# Side-chain choices in a minibinder against glutathione transferase

The target is a glutathione transferase from Pseudomonadota, or possibly one domain of it. Its binding site is built from helices and loops that present both hydrophobic and charged side chains.

Target sequence: MSEFTVHTIPGSPFARAVLAALEEKGARYRLAPVALGTMRSPEHLARHPFGRVPVFEHNGFVIYETQAILRYLDRVLPEPSLTPADPKASARMDQAMNINDWYLFQGVGNVIIFHRVIGPQLMGLKPDEPAIEAAMPKARTVFAVLARLLGDQSFFTGEGISLADLLVAPAVAFFTLTPEWAELGAPHANLAAWLARMEARPSMQATTWERVSEMAKAA

Starting minibinder, 90 residues: SLKRLKFSKKTQKRMVKYIIKFFKAFQLGNKEINDKALELEDGTEGVIILLKHFGFSDDDINEAFDIVNAIDDPDSAITALISFIFRKFF

Folding the sequences together gives this model.
């Protein structure tokens, strides 16, 4: 029996990256749903001192930060490898992963996705169009950079998937739910084709928001 | 020390209701804390007890109030408050 546990909220793109990596490895795992209001409880802060998700457990080893989790997972389950051996390809993997965490989500994704999806659909809030407009210049830069890093490769580090593809795809997929995708992503034919390749993978199909929500209910 | 919301009593009460709605949308809630926040005559205190219950520090709450108090339109202020809460978790 697998001893892997993922503590998260369904819908988290960072958690989806971890779950998709587990699926690529053929690993068995348990989803431990975290209620949003308990993320800053003493119990959760003992697992994640910054009060976030996901948190990963393996046989009593508790670790947070999605990039650290993904690298740990790739080392303890080495087949199939998700990290290229070539130093330049490995550096590009790391670069794409950090672009995702620092530039794609913070001040960009968490603005646009909130105002286009979360606020209107779950809360009945009117979108803050000026806030979306203010986020767009950085959003354009990030999507252009990701498209350039991808180039004519099938995946971010070549012809095989890597940890970068698994981390970035959930975040980019969220943008397809917004009208801003027509400007940000669709003009980059290579990125759109890459996202389609990622979404066709069984790992990505098994870890949609709907599927993870079903797992959380059964937990 | 904790700052105060500048808005009318009606708008402060709407802020309490939207915070409750936000956490309920993520399958969260505590009936006792929600009822207490809704029953308080001081809507600023209602917002404070909800945010403290969900682990926001005094500094977080003051940051939220600074952002929200810079906005004149009540509907836009409510949106900014919920957006701030969202960004602290996501």
């Amino acid at each position: 029996m697998s001893e892997f546990t993922v503590h998260t909220i369904p819908g988290s793109p960072f958690a989806r990256a971890v779950l998709a990596a587990l699926e690529e490895k053929g690993a068995r795992y348990r989803l431990a749903p975290v209620a949003l209001g308990t993320m800053r409880s003493p119990e959760h802060l003992a697992r994640h001192p910054f009060g976030r998700v996901p948190v990963f457990e393996h046989n009593g080893f508790v670790i947070y930060e999605t990039q650290a989790i993904l690298r740990y997972l790739d080392r303890v389950l080495p087949e199939p490898s998700l990290t290229p051996a070539d130093p330049k390809a490995s550096a590009r993997m790391d670069q794409a992963m950090n672009i995702n965490d620092w530039y794609l989500f913070q001040g960009v994704g968490n603005v646009i996705i909130f105002h286009r999806v979360i606020g209107p659909q779950l809360m009945g809030l009117k979108p803050d169009e000026p806030a979306i407009e203010a986020a767009m210049p950085k959003a354009r830069t990030v999507f252009a950079v990701l498209a350039r890093l991808l180039g004519d490769q099938s995946f971010f580090t070549g012809e095989g998937i890597s940890l970068a593809d698994l981390l970035v795809a959930p975040a980019v997929a969220f943008f397809t739910l917004t009208p801003e995708w027509a400007e940000l992503g669709a003009p980059h034919a290579n990125l759109a084709a890459w996202l389609a390749r990622m979404e066709a993978r069984p790992s990505m199909q098994a870890t949609t928001w709907e599927r993870v929500s079903e797992m959380a209910k059964a937990a | 020390s904790l700052k105060r919301l500048k808005f009318s009593k009606k708008t402060q009460k709407r802020m309490v209701k939207y915070i409750i709605k936000f956490f309920k949308a993520f399958q969260l809630g505590n009936k006792e804390i929600n009822d207490k926040a809704l029953e308080l005559e001081d809507g600023t205190e209602g917002v404070i007890i909800l945010l403290k219950h969900f682990g926001f520090s005094d500094d977080d709450i003051n940051e939220a109030f600074d952002i929200v108090n810079a906005i004149d339109d009540p509907d836009s202020a409510i949106t900014a408050l919920i957006s701030f809460i969202f960004r602290k978790f996501f």

Every structure and every statement about binding here comes from computation rather than experiment. Each mutant is compared with its parent, the best design up to that point, and its mutations are carried forward only if it ranks higher.

## Mutant 1: F54L

Binder F54, in helix 3, rests against target G37. Once F54L is in the sequence, predicted affinity is essentially unchanged, and the parent stays. Leucine leans on neighboring target L36 instead, apparently trading one small contact for another.

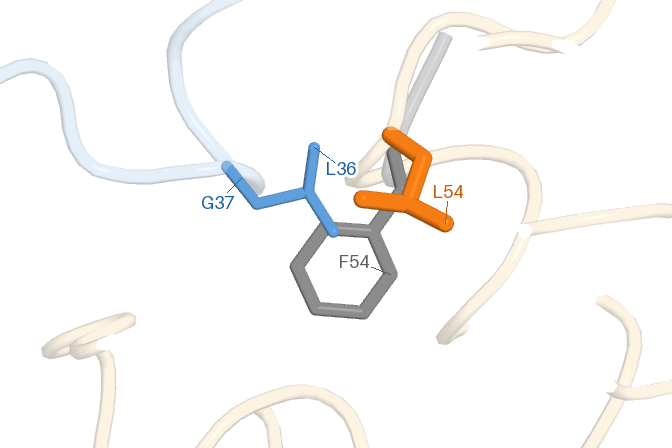
F54L beside target L36 and G37, with the old side chain gray, the new one orange and target residues blue. In every panel, a dashed line is a polar contact in that particular model; the text counts only contacts that most of the models share.

## Mutant 2: S83Y

Binder S83, in helix 5, touches target F114. The predicted effect of S83Y is to strengthen binding greatly, and this mutant becomes the parent. Tyrosine spreads across target N110, V111, F114 and H115, probably covering surface that serine is too short to reach. Nearby, binder D73, D75 and T79 engage target K126, with D73 forming a salt bridge.

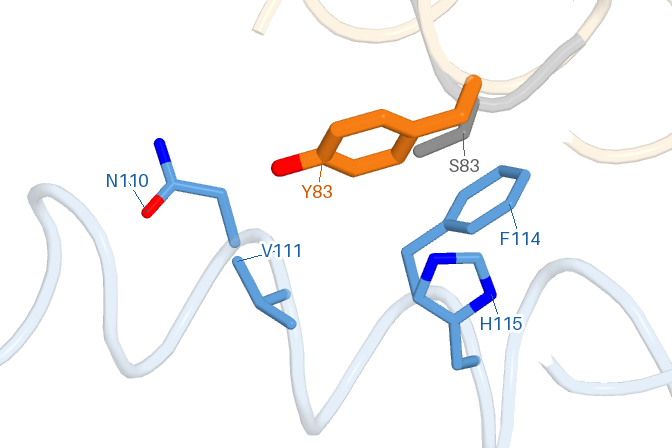
S83Y with target N110, V111, F114 and H115.

## Mutant 3: F86Y

Binder F86, in helix 5, lies against target F114 and I118. F86Y yields a binder expected to grip about as firmly as the parent, so it is not kept. Tyrosine meets the same residues, suggesting that the ring does the work and the hydroxyl adds little.

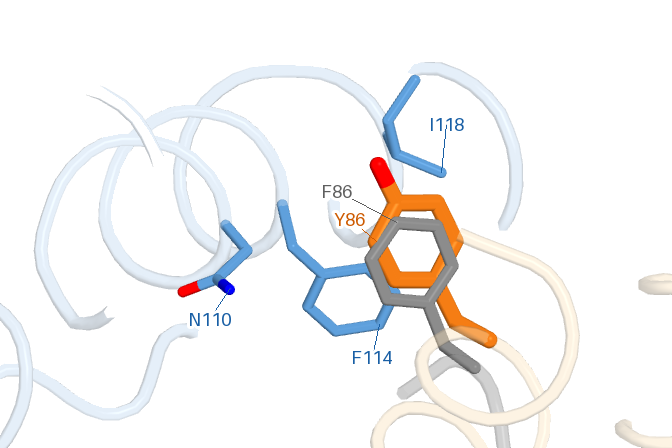
F86Y with target N110, F114 and I118.

## Mutant 4: K21E and Y83Q

Binder K21, in helix 1, touches target M123 and hydrogen-bonds to its backbone, while binder Y83 covers target N110, V111, F114 and H115. With K21E and Y83Q in place, predicted affinity is far lower. E21 loses the hydrogen bond and only grazes M123. Q83 keeps F114 and hydrogen-bonds to H115, but gives up N110 and V111. The salt bridge to target K126 also disappears. Either mutation, or both, could be responsible.

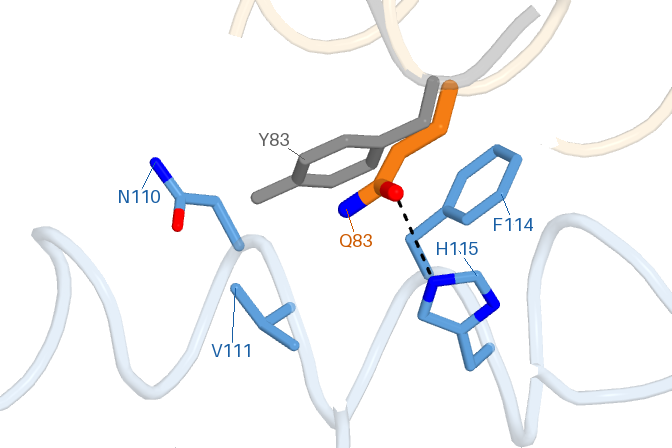
Y83Q with target N110, V111, F114 and H115.

## Mutant 5: K88D

Binder K88, in helix 5, scarcely reaches target R40 and R52. What K88D does to modelled binding is weaken it sharply, even though aspartate forms salt bridges with both arginines. Elsewhere some packing is gained, but binder Y18 loses target M123, binder F23 loses target L36, and the salt bridge to target K126 breaks. The new charge pairs may shift the binder at the expense of the wider interface.

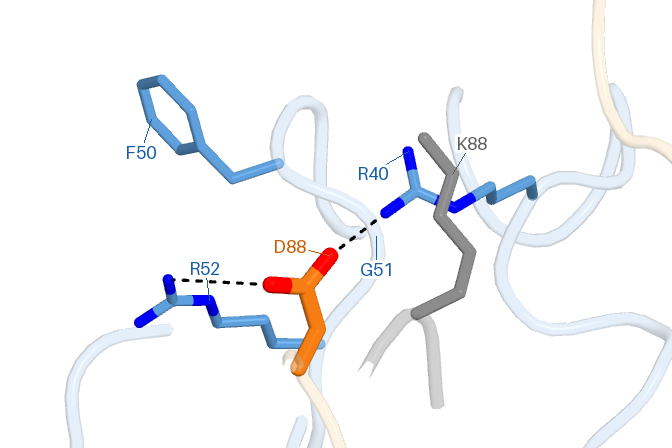
K88D with target R40, F50, G51 and R52, the old binder laid onto the new pose.

## Mutant 6: F54Y

The parent's F54 still contacts target G37. F54Y gives a binder predicted to hold about as firmly, and the parent is retained. Tyrosine makes the same contact. Since leucine is also tolerated, this position seems undemanding about which bulky side chain it carries.

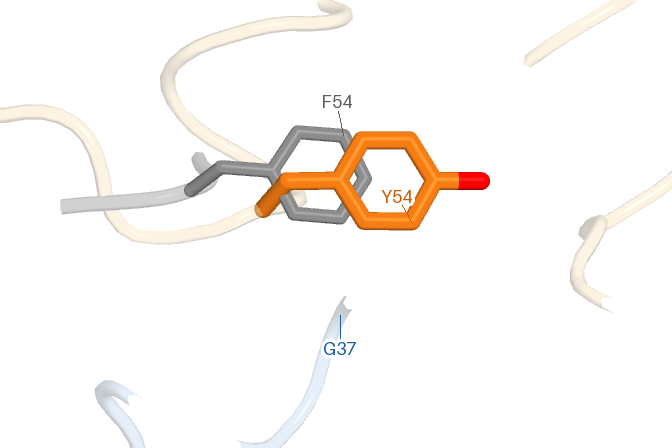
F54Y with target G37.

## Mutant 7: L28G

Binder L28 sits in a loop and has no consistent target contact in the parent. Once L28G is introduced, computed affinity is far higher, making this the new parent. Glycine only brushes target A35, L36 and G37, while binder F23 gains contact with G37. These small changes do not fully explain the gain. Removing a bulky side chain, or allowing backbone angles that suit glycine, may let the loop settle against the target.

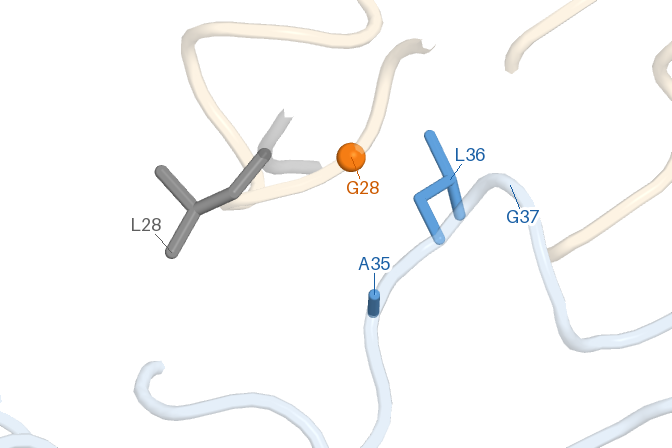
L28G with target A35, L36 and G37.

## Mutant 8: F22D and Q27H

Binder F22, in helix 1, contacts target L36 and M123, and binder loop residue Q27 skims target A35. Together, F22D and Q27H are predicted to weaken binding severely. The complex cannot be modelled reliably, so the new contacts are unknown. Placing a charge against hydrophobic residues is a plausible cause, but Q27H may contribute too.

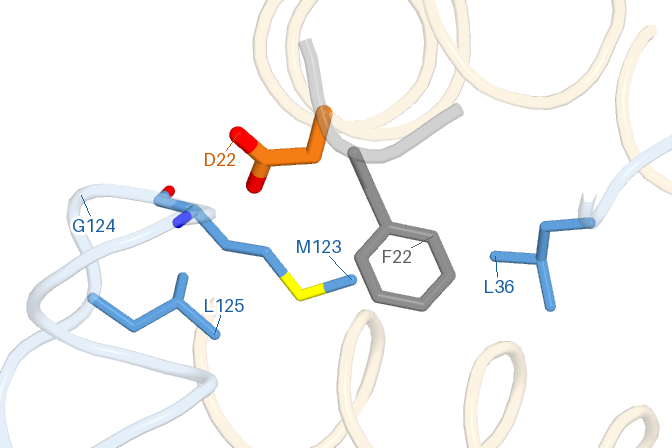
F22D with target L36, M123, G124 and L125.

## Mutant 9: F86M

The ring of binder F86 spans target F114 and I118. F86M yields a binder expected to grip less firmly than the parent. Methionine keeps F114 but loses I118. Although hydrophobic, its flexible chain probably substitutes poorly for a broad, rigid ring.

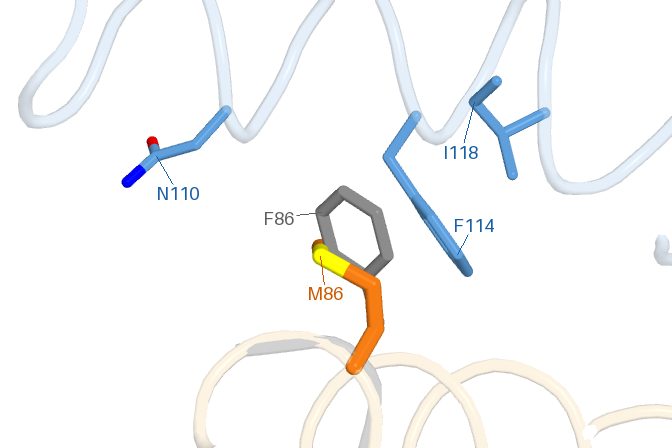
F86M with target N110, F114 and I118.

## Mutant 10: D60E and I82V

Binder D60, in helix 4, forms a salt bridge with target R40, and binder I82, in helix 5, contacts target F114 and L125. With D60E and I82V in the sequence, predicted affinity is higher, and both pass into the new parent. Each residue keeps its partners, so the contacts do not explain the improvement. Glutamate's longer reach or valine's smaller bulk might ease the fit, but their effects cannot be separated.

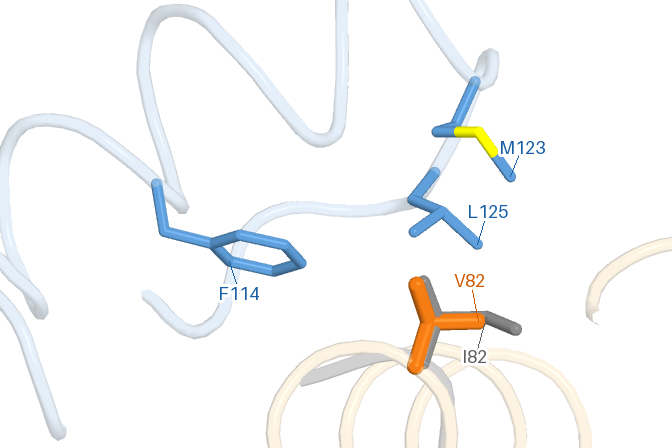
I82V with target F114, M123 and L125.

## Mutant 11: F23I and V82L

Binder F23, in helix 1, covers target L36 and G37, while binder V82 meets target F114 and L125. The computed effect of F23I with V82L is to weaken binding. I23 hardly reaches L36, and L82 exchanges F114 for target M123 while keeping L125. Poorer shape matching at either position could account for the result, since both remain hydrophobic.

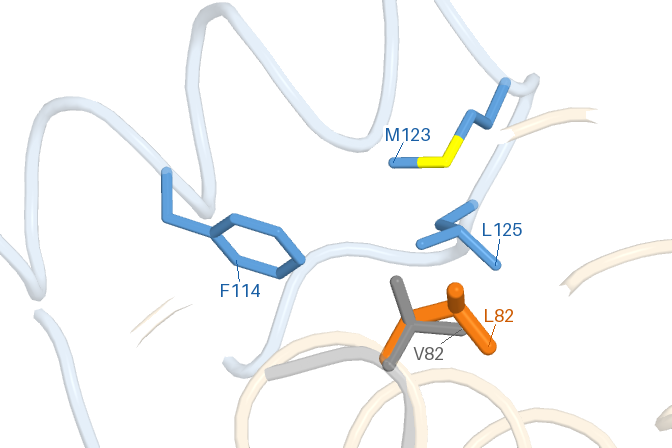
V82L with target F114, M123 and L125.

## Mutant 12: T79E and F89K

In binder helix 5, T79 hydrogen-bonds to the backbone of target K126, and F89 lies across target L36, M39 and R40. T79E with F89K produces a binder predicted to hold far less firmly. E79 hydrogen-bonds to target H115 and touches target L125, but sits near the target's acidic D128. K89 packs only against L36 and brings a positive charge close to R40. Repulsion at either site and lost aromatic packing are all plausible contributors.

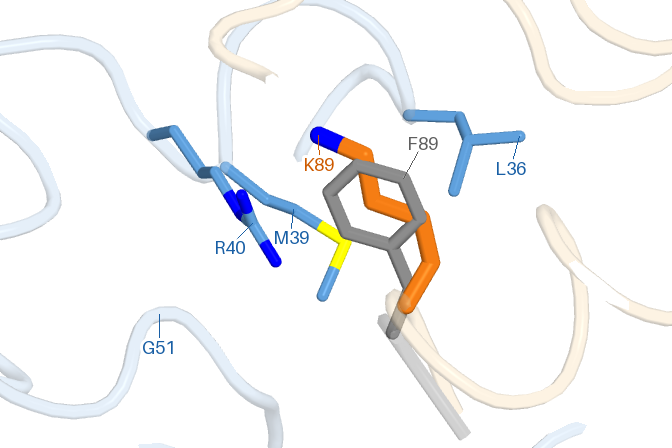
F89K with target L36, M39, R40 and G51.

## Mutant 13: F86V

In the current parent, binder F86 rests on target F114. Once F86V is present, modelled affinity is lower. Valine still touches F114, and binder Y83 even gains a hydrogen bond to the backbone of target N110, so lost partners are not the explanation. With tyrosine tolerated and methionine and valine disfavored, position 86 appears to need an aromatic ring.

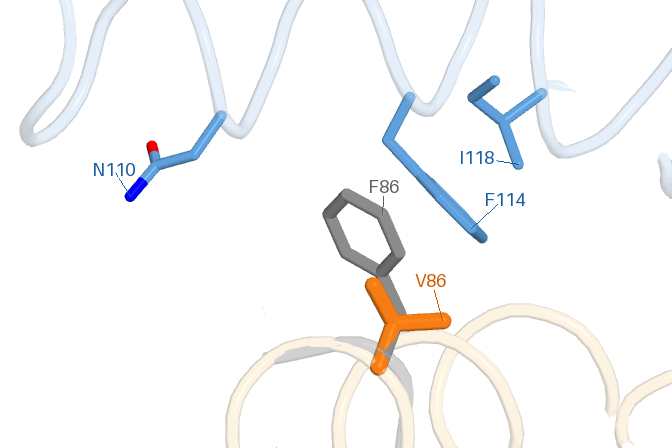
F86V with target N110, F114 and I118.

## Mutant 14: Y83N

Binder Y83 now contacts target V111 and F114. What Y83N does to predicted binding is weaken it. Asparagine retains only F114, and binder R87 loses contact with target N110. Like the original serine, a small polar residue probably leaves too much of this surface uncovered.

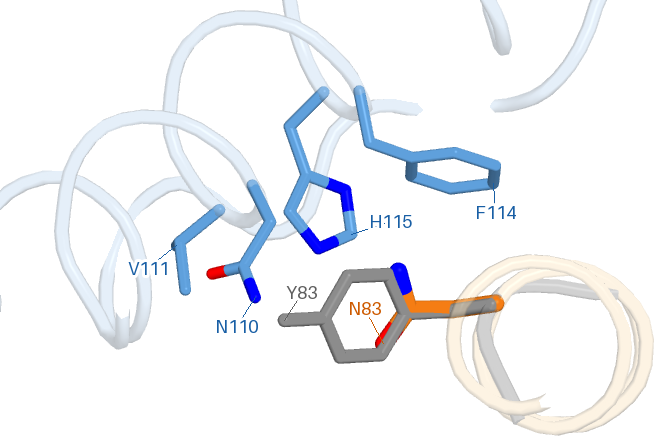
Y83N with target N110, V111, F114 and H115.

## Mutant 15: F26I

Binder loop residue F26 nestles among target I9, L36, I118 and L122, and shares a backbone hydrogen bond with L36. F26I yields a binder expected to grip less firmly. Isoleucine preserves the hydrogen bond and the contacts with I9 and L36, but loses I118 and L122. It seems too short to bridge both sides of the site.

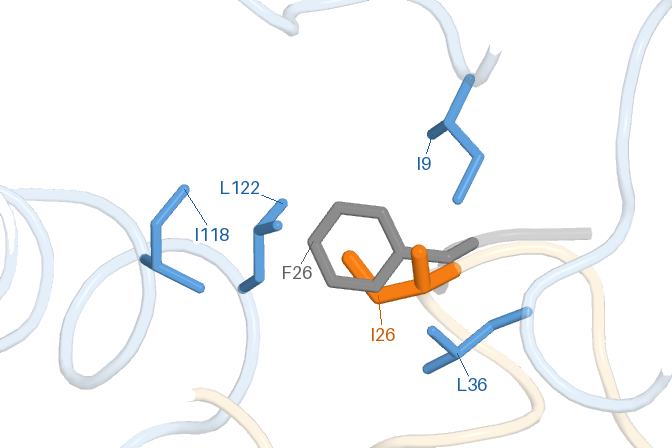
F26I with target I9, L36, I118 and L122.

## Mutant 16: E60W

Binder E60 pairs with target R40 in a salt bridge. With E60W in the sequence, computed affinity is lower. Tryptophan finds no stable partner on the target, and binder K88 now lies near the like-charged R40. Loss of the charge pair, which both aspartate and glutamate supply, is the likely cause.

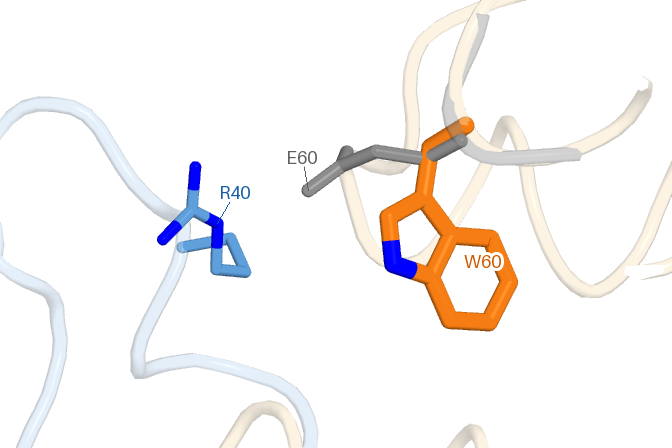
E60W with target R40.

## The resulting design

Mutant 10 is the best design overall. It carries L28G, D60E, I82V and S83Y, and its predicted binding is far stronger than that of the starting design, with a confidently modelled interface.

Final sequence: SLKRLKFSKKTQKRMVKYIIKFFKAFQGGNKEINDKALELEDGTEGVIILLKHFGFSDDEINEAFDIVNAIDDPDSAITALVYFIFRKFF

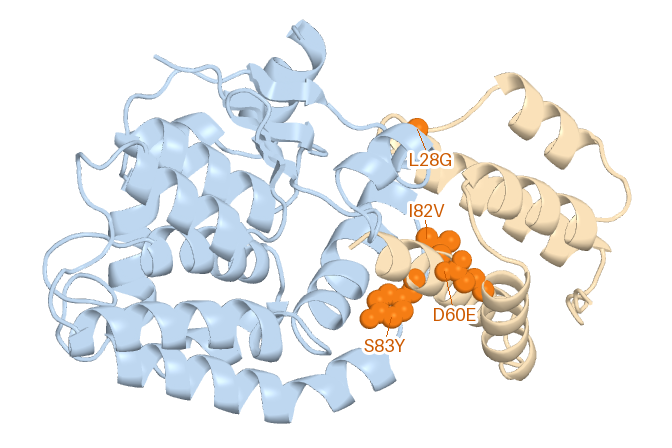
The whole final complex, with the target pale blue, the binder pale orange and side chains that differ from the start as orange spheres.

## What this target wants from a binder

The predictions favor aromatic coverage of the target's hydrophobic surface. The clearest cases on the binder are tyrosine at 83 against target V111 and F114, phenylalanine or tyrosine at 86 against target F114, and phenylalanine at 26 reaching from target L36 to I118 and L122. Binder F22, F23 and F89 surround target L36, while binder K21 and T79 hydrogen-bond to the target backbone. These look worth keeping, although each is tested only in a double mutant.

The predictions also favor glycine at binder position 28 and an acidic residue at 60, facing target R40. Valine at binder position 82 does well alongside E60, and position 54 accepts phenylalanine, leucine or tyrosine.

They disfavor replacing the central rings with smaller or charged side chains, and suggest caution about like charges near target R40 or D128. New salt bridges are no guarantee of improvement: aspartate at binder position 88 makes them, yet predicted binding falls sharply.